This site on a DUF5615 family PIN-like protein from Bacteroidota presents a mixed surface. Leucine, proline, methionine and phenylalanine lie among asparagines, threonines and an arginine, much of it in loops. A binder has to cover the nonpolar groups without leaving the polar ones short of hydrogen-bond partners.

Target sequence: MKLLLDESLPVKLKHRFIEKGYETFTTRDMKWLGTKNGDLLSLMLQSNFTTFITIDNNVAFQQNFNNYPMRVIVLVAHDNTYETIMQFFETIIKKLSETFTGVQVVMHPDY

The binder is a nanobody (VHH), with residues numbered sequentially along the chain rather than by an antibody scheme.

Starting sequence: EVQLVESGGGLVQAGGSLRLSCVASGIIVSLHPLAWYRQPPGNERDWVATIWRDGTWYADSVKGRFTVSRDNAKNTLYLQMNSLEPEDTATYYCWDNTVLIWGQGTLVTVSS

Computed backbone of the complex, before any changes:
Amino acid sequence: MKLLLDESLPVKLKHRFIEKGYETFTTRDMKWLGTKNGDLLSLMLQSNFTTFITIDNNVAFQQNFNNYPMRVIVLVAHDNTYETIMQFFETIIKKLSETFTGVQVVMHPDY
Amino acid sequence: EVQLVESGGGLVQAGGSLRLSCVASGIIVSLHPLAWYRQPPGNERDWVATIWRDGTWYADSVKGRFTVSRDNAKNTLYLQMNSLEPEDTATYYCWDNTVLIWGQGTLVTVSS
């Protein structure tokens, strides 16, 4: 399983996923910043990515990814700081280990 | 228990054709994004083709030569490989992106 992190997520988060045994890259690591969703899907497939993690919860964005053969986790929290995301990091890890298709939301417990 | 069982690999001459099958149990193939990957000797496993809903996607190296499909009545994923080249030599794996399971693989050898 190979994870792609949206560039809006803290870069320290990449290292936490790597420590859990997930091969993890950011859209910045891959030099795919500004890539449109259709082109991003093709790049992800060609690079063997199976899962995309983002904090963008725009409805149109989520609907676009539901039609793709990709596991997408949308994080919902008060902000995208490392400290806030780490408060529910184990919930994100649990979701990664579960079976699902399309877009899944992982919500900070206080949200 | 989910299982994916590939078959149809073998030795084929360059320019030839081969059809791989992946028989699934414990899932319904029309309800999961399914893919073919291949691992050339001494190399990492690379994506080949994906099928989901009405869409199919292909690696640039196989576009126009390979076709992924499924037969829902047989719960089976297929890979039709035409115009085979020696570079297509690999172990081919079926992958389910929902349950994150590989098949055992089937070896394809393309001789010149």
């Amino acid at each position: 399983m190979k994870l792609l992190l949206d560039e809006s997520l803290p870069v320290k988060l990449k290292h936490r996923f790597i420590e859990k045994g997930y091969e993890t890259f950011t859209t910045r690591d891959m030099k795919w910043l500004g890539t449109k969703n259709g082109d991003l899907l093709s790049l992800m497939l060609q690079s063997n990515f199976t899962t995309f993690i983002t904090i963008d919860n725009n409805v149109a964005f989520q609907q676009n990814f539901n039609n793709y053969p990709m596991r997408v986790i949308v994080l919902v929290a008060h902000d995208n700081t490392y400290e806030t995301i780490m408060q529910f990091f184990e919930t994100i890890i649990k979701k990664l280990s579960e079976t699902f298709t399309g877009v899944q939301v992982v919500m900070h417990p206080d949200y | 228990e989910v299982q994916l069982v590939e078959s149809g690999g073998g030795l084929v001459q360059a320019g030839g054709s081969l059809r791989l099958s992946c028989v699934a149990s414990g899932i319904i193939v029309s309800l999961h994004p399914l893919a073919w990957y291949r691992q050339p000797p001494g190399n990492e496993r690379d994506w080949v083709a994906t099928i989901w809903r009405d869409g199919t996607w292909y690696a640039d190296s196989v576009k126009g030569r390979f076709t992924v499909s499924r037969d829902n009545a047989k719960n089976t994923l297929y890979l039709q490989m035409n115009s085979l080249e020696p570079e297509d030599t690999a172990t081919y794996y079926c992958w389910d992106n929902t349950v994150l399971i590989w098949g055992q693989g089937t070896l394809v050898t393309v001789s010149s």

None of these binders has been made or tested, and all structures and binding effects are predictions. Each variant is compared with the parent sequence, meaning the best design up to that point.

## Variant 1: Thr98Asn

Adding Thr98Asn to the binder's CDR3 should make binding much weaker. The threonine rests against target Phe100 and hydrogen-bonds to target Thr101. With asparagine, the model cannot place the binder reliably, so there are no new contacts to compare. Polarity alone is apparently not enough here. The starting design remains the parent sequence.

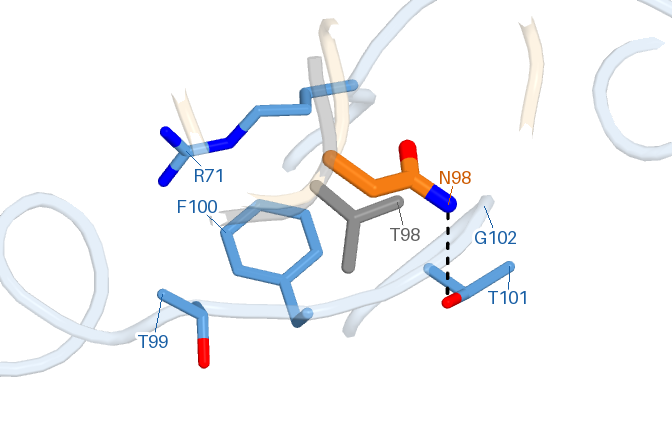
Thr98Asn near target Thr99, Phe100 and Thr101, with the old side chain in gray, the new one in orange and target residues in blue. These views use one predicted model apiece and draw its polar contacts as dashes; some don't hold up in repeat predictions, and the text doesn't count them.

## Variant 2: Gly55Leu

Gly55Leu, in CDR2, likely makes the nanobody a tighter binder than the parent sequence. Glycine has no side chain and no lasting contact with the target, whereas leucine reaches target Asn67. Even a polar residue offers surface for close packing, and this gain seems to outweigh the loss of contact between binder Trp52 and target Tyr68. The substitution is carried forward.

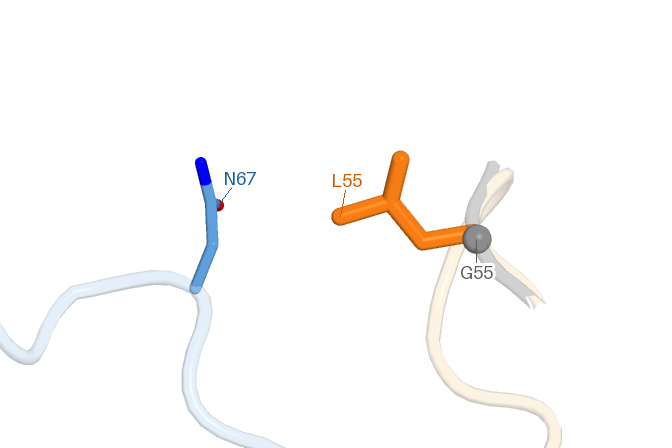
Gly55Leu beside target Asn67.

## Variant 3: Asn97Phe

For Asn97Phe, in CDR3, the predicted binding outlook is positive. The asparagine hydrogen-bonds to the backbone of target Thr50, while the phenylalanine lies against target Leu45, Pro69 and Met70. Covering this hydrophobic patch with a ring is probably worth more than the polar bond it replaces. Binder Arg53 also loses its hydrogen bond to target Asn67, and binder Val99 leaves target Thr99. Phe97 joins Leu55 in the parent sequence.

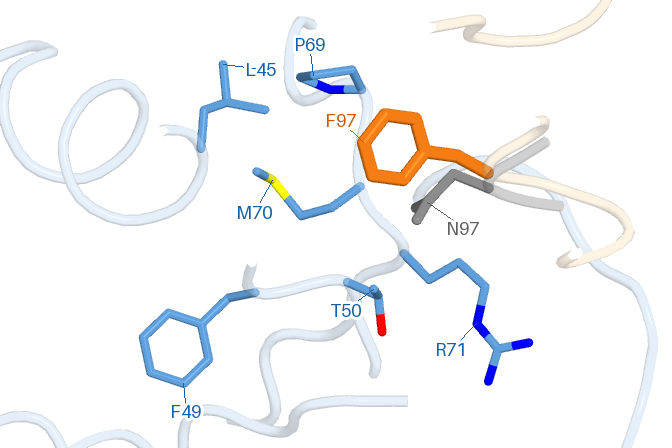
Asn97Phe among target Leu45, Thr50, Pro69 and Met70.

## Variant 4: Ala59Pro

Once Ala59Pro is in CDR2, affinity is expected to be higher. Neither residue makes steady contact with the target, so the effect appears indirect. In the binder's framework, Tyr37 gains hydrogen bonds to target Asn48 and the backbone of target Leu45, and Trp102 comes against Asn48. Binder Trp57 loses touch with Leu45. Proline restricts the backbone and may adjust how the framework sits, though the contacts do not establish this. The parent sequence now carries Gly55Leu/Ala59Pro/Asn97Phe.

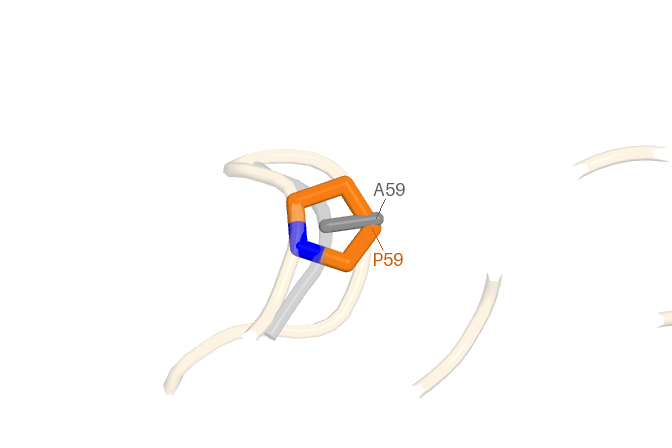
Ala59Pro with the old binder laid onto the new pose and no target residue near enough to draw.

## Variant 5: Trp95Ile

The binder with Trp95Ile, at the base of CDR3, is predicted to fall far behind the parent sequence. Tryptophan reaches target Thr50, but isoleucine makes no stable target contact. Binder Phe97 trades target Pro69 and Met70 for Thr50, and binder Tyr37 loses its hydrogen bond to target Asn48. The large indole may therefore help to position its neighbors. Trp95 stays.

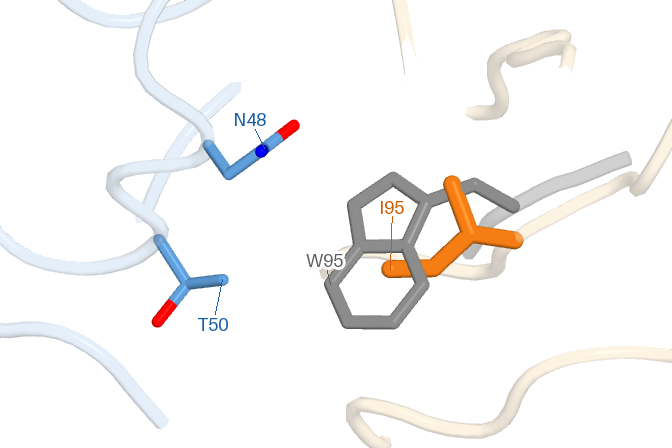
Trp95Ile near target Asn48 and Thr50.

## Variant 6: Phe97Ile

Adding Phe97Ile to CDR3 should weaken binding greatly. Isoleucine keeps target Met70 but exchanges Leu45 and Pro69 for Thr50 and Arg71. Binder Tyr37, Trp52 and Leu55 also lose contacts, which new hydrogen bonds from binder Arg45 and Arg53 do not appear to offset. A short, β-branched side chain probably cannot span the patch as the ring does. The substitution is dropped.

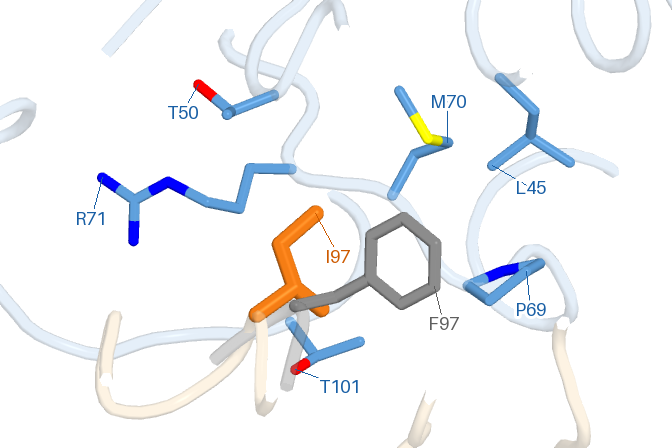
Phe97Ile with target Leu45, Thr50, Pro69, Met70 and Arg71.

## Variant 7: Thr50Met

Thr50Met, in the binder's CDR2, likely gives a far looser binder than the parent sequence. Methionine keeps the threonine's contact with target Pro69 and extends to target Leu45. However, binder Tyr37 separates from target Asn48, and binder Trp95 from the target's own Thr50. The longer side chain may crowd the interface and hold these residues apart. The binder keeps its threonine.

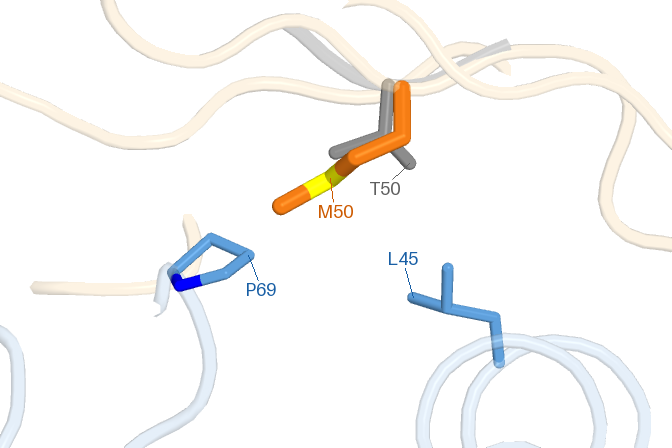
Binder Thr50Met next to target Leu45 and Pro69.

## Variant 8: Arg53Thr

The computed binding outlook for Arg53Thr, in CDR2, is negative. Arginine hydrogen-bonds to the backbone of target Asn66, whereas threonine has no persistent target contact. A long side chain tipped with donors suits a backbone carbonyl, and threonine is presumably too short to reach it. Arg53 is retained.

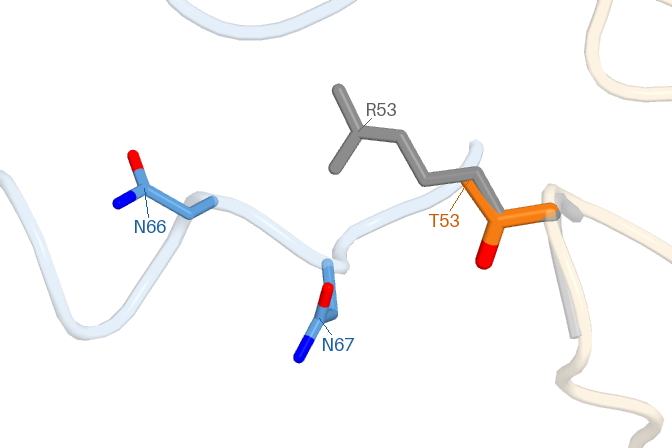
Arg53Thr near target Asn66 and Asn67.

## Variant 9: Thr98Val

With Thr98Val in CDR3, modelled affinity is much lower. Valine still touches target Thr101 but cannot hydrogen-bond to it, and the contact with target Phe100 disappears. Binder Pro33 and Trp52 also leave Thr101 and binder Leu100 leaves target Arg71, while binder Trp47 picks up target Ser42. Valine is nearly the same shape as threonine, so the result points to the hydroxyl as an anchor for this region. The parent sequence is unchanged.

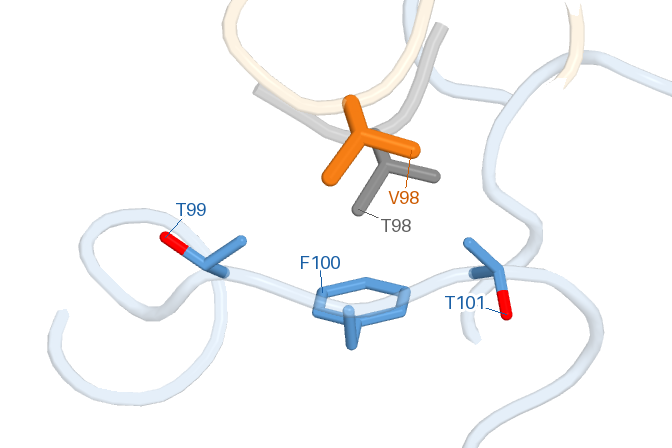
Thr98Val alongside target Thr99, Phe100 and Thr101.

## Variant 10: Trp52Ser

The binder with Trp52Ser, in CDR2, is expected to underperform the parent sequence by a wide margin. The indole covers target Pro69 and Thr101, while serine only grazes Pro69. Binder Thr98 also loses target Phe100, and binder Trp47 gains target Ser42. Aromatic faces stack well against proline, and serine probably leaves that surface largely uncovered. Trp52 stays.

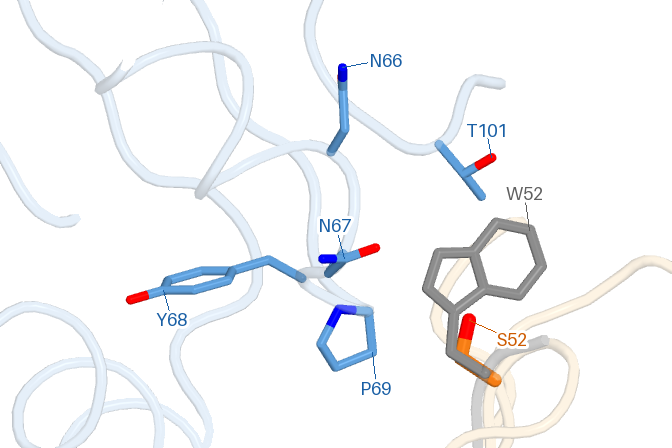
Trp52Ser near target Tyr68, Pro69 and Thr101.

## Variant 11: Phe97Gln

Adding Phe97Gln to CDR3 should make binding far weaker. The binder shifts on the target, and glutamine abandons the Leu45, Pro69 and Met70 patch to lie against target Gln104 and hydrogen-bond to the backbone of target Val105. Binder Trp95, Thr98 and Leu100 all lose contacts. An amide is a poor match for the nonpolar patch, which suggests that the ring helps to hold the whole pose. Phe97 is kept.

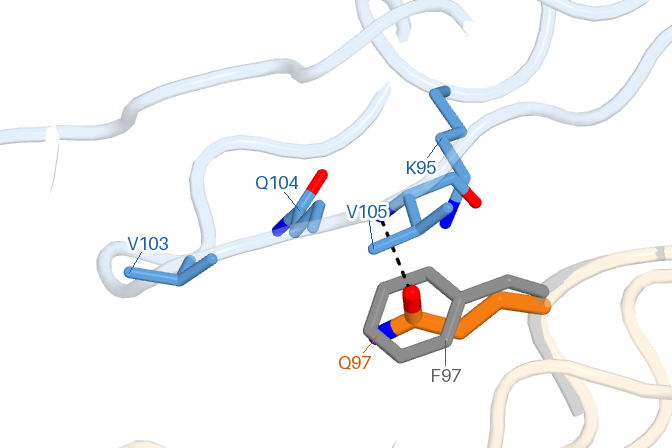
Phe97Gln near target Gln104 and Val105, with the old binder laid onto the new pose.

## Variant 12: Thr98Tyr

Thr98Tyr, in CDR3, likely loosens binding greatly relative to the parent sequence. Tyrosine touches target Thr101 but keeps neither the hydrogen bond to it nor the contact with target Phe100. Binder Pro33 and Trp52 come away from Thr101, and binder Leu55 from target Asn67. Together with the asparagine and valine variants, this suggests that the position needs a hydroxyl held close to the backbone on a compact side chain. Threonine remains.

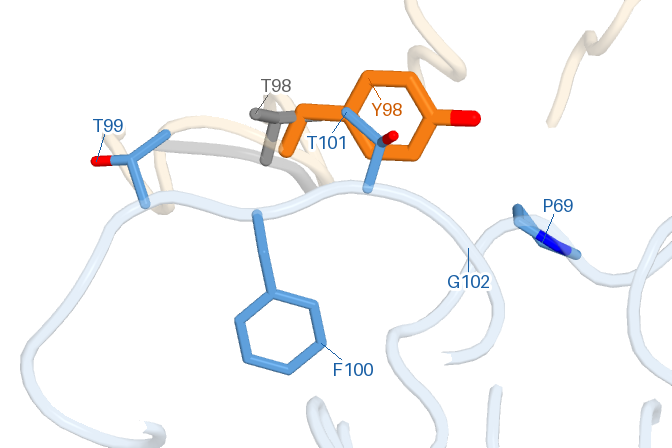
Thr98Tyr with target Pro69, Phe100 and Thr101.

## Variant 13: Leu100Glu

For Leu100Glu, in CDR3, the predicted binding outlook is strongly negative. Leucine fits against target Met1, Thr50 and Arg71, and glutamate retains only Met1. No salt bridge to Arg71 appears. Binder Trp95 and Trp102 lose their hold on target Thr50 and Asn48, although binder Trp57 regains target Leu45. The site seems to reward nonpolar packing, with a carboxylate costly to bury despite the nearby positive charge. Leu100 stays.

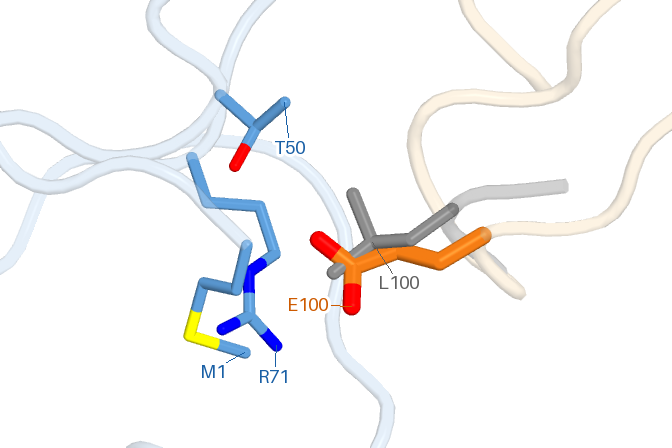
Leu100Glu among target Met1, Thr50 and Arg71.

## Variant 14: Leu31Ala

Once Leu31Ala is in CDR1, affinity is predicted to be about the same. Both side chains only brush target Thr101, so the extra carbons of leucine probably contribute little to the interface. With no clear gain, the parent sequence keeps Leu31.

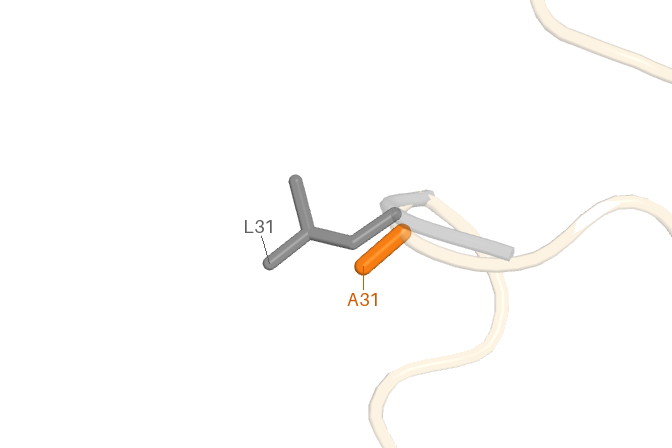
Leu31Ala, with no target residue close enough to be shown.

## Variant 15: Leu55Met

The binder with Leu55Met, in CDR2, is expected to roughly match the parent sequence. Methionine lies against target Asn67 just as leucine does. The position appears to benefit from a nonpolar side chain long enough to reach, without being particular about branching. Leucine is retained.

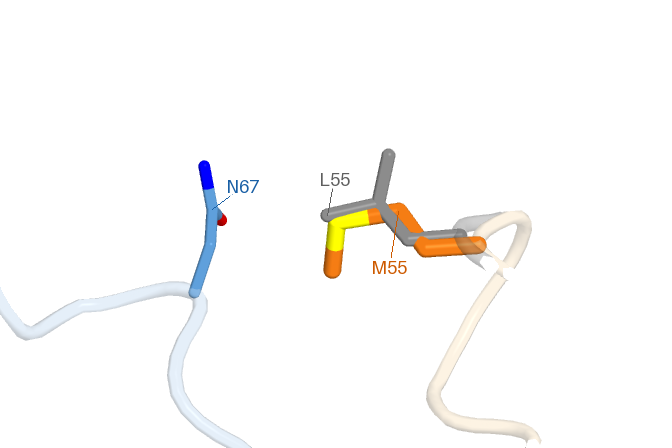
Leu55Met beside target Asn67.

## Variant 16: Trp95Met

Adding Trp95Met at the base of CDR3 should make binding weaker. Methionine only skims target Thr50. Binder Tyr37 loses its hydrogen bonds to target Leu45 and Asn48, and binder Trp102 leaves Asn48, while binder Arg45, Trp57 and Phe97 gain contacts. The predicted cost is smaller than with isoleucine, perhaps because the longer chain fills more of the indole's space. The substitution is not kept.

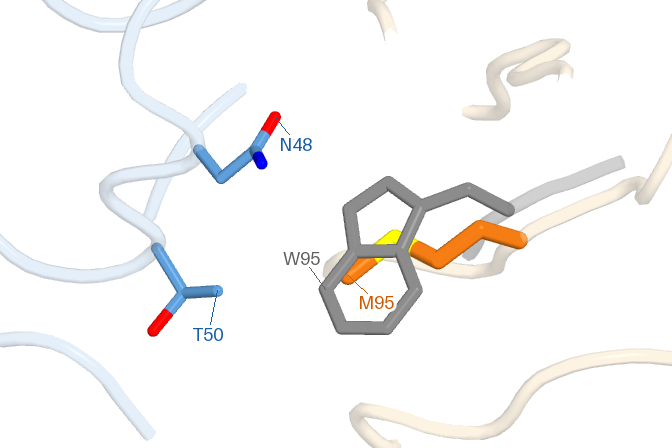
Trp95Met near target Asn48 and Thr50.

## Variant 17: Phe97Asn

Phe97Asn, which restores the original CDR3 residue, likely makes a much looser binder than the parent sequence. The asparagine does not recover its earlier bond to target Thr50. Instead the binder moves, and Asn97 hydrogen-bonds to target Lys95 and the backbone of target Val105, while binder Trp57, Trp95 and Thr98 lose contacts. As with glutamine, new polar bonds seem a poor exchange for covering the hydrophobic patch. Phenylalanine stays.

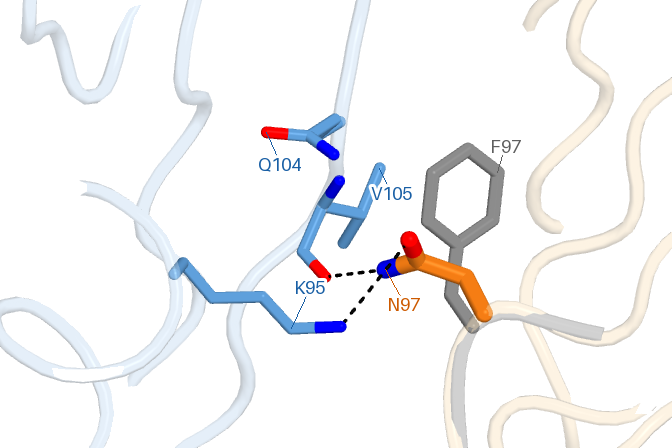
Phe97Asn near target Lys95 and Val105, with the old binder laid onto the new pose.

## Variant 18: Phe97Leu

The modelled binding outlook for Phe97Leu, in CDR3, is negative. Leucine keeps target Pro69 and Met70 but not Leu45, which binder Thr50 and Trp57 now touch instead. Binder Trp95 loses target Thr50. The predicted penalty is milder than for isoleucine or the amides, plausibly because leucine best mimics the ring's coverage. The parent sequence is unchanged.

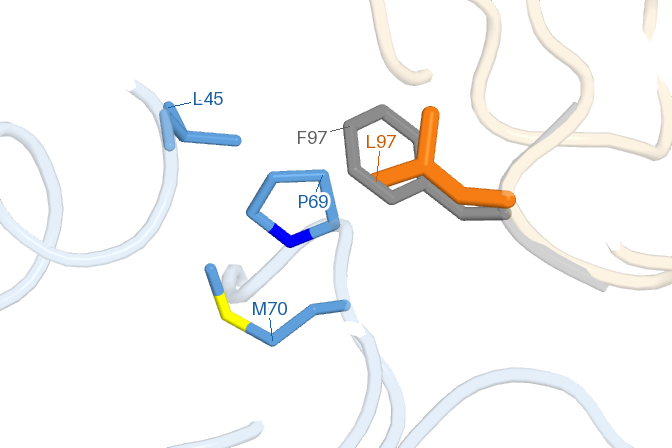
Phe97Leu against target Leu45, Pro69 and Met70.

## The final design

The best design overall is variant 4, carrying Gly55Leu/Ala59Pro/Asn97Phe. It is predicted to bind far better than the starting design, and its interface is modelled with confidence.

Final sequence: EVQLVESGGGLVQAGGSLRLSCVASGIIVSLHPLAWYRQPPGNERDWVATIWRDLTWYPDSVKGRFTVSRDNAKNTLYLQMNSLEPEDTATYYCWDFTVLIWGQGTLVTVSS

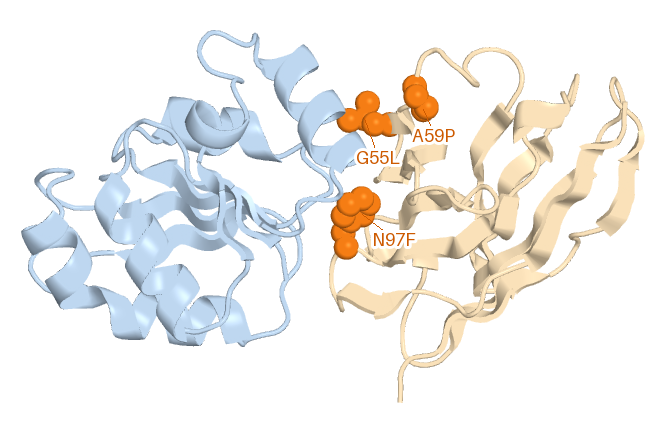
The final complex, with the target in pale blue, the binder in pale orange and the side chains that differ from the start as orange spheres.

## What this target wants from a binder

The predictions favor aromatic cover for the target's nonpolar surface: binder Phe97 over Leu45, Pro69 and Met70, and binder Trp52 over Pro69 and Thr101. They also favor the bulk of binder Trp95 against target Thr50, and nonpolar Leu100 against target Met1, Thr50 and Arg71. Leucine or methionine serves at binder position 55, while position 31 tolerates alanine.

The favored polar contacts depend on geometry. Binder Thr98 supplies a closely held hydroxyl for target Thr101, and binder Arg53 has the length to reach the backbone of target Asn66. Binder Pro59 appears to help indirectly, alongside hydrogen bonds from framework Tyr37 to target Asn48 and Leu45.

On the binder, the predictions argue against shrinking the aromatics, placing an amide at 97 or a carboxylate at 100, replacing Thr98, shortening Arg53, or lengthening Thr50 to methionine. A new contact is a poor guide on its own, since several variants with weaker predicted binding gain one while disturbing others nearby.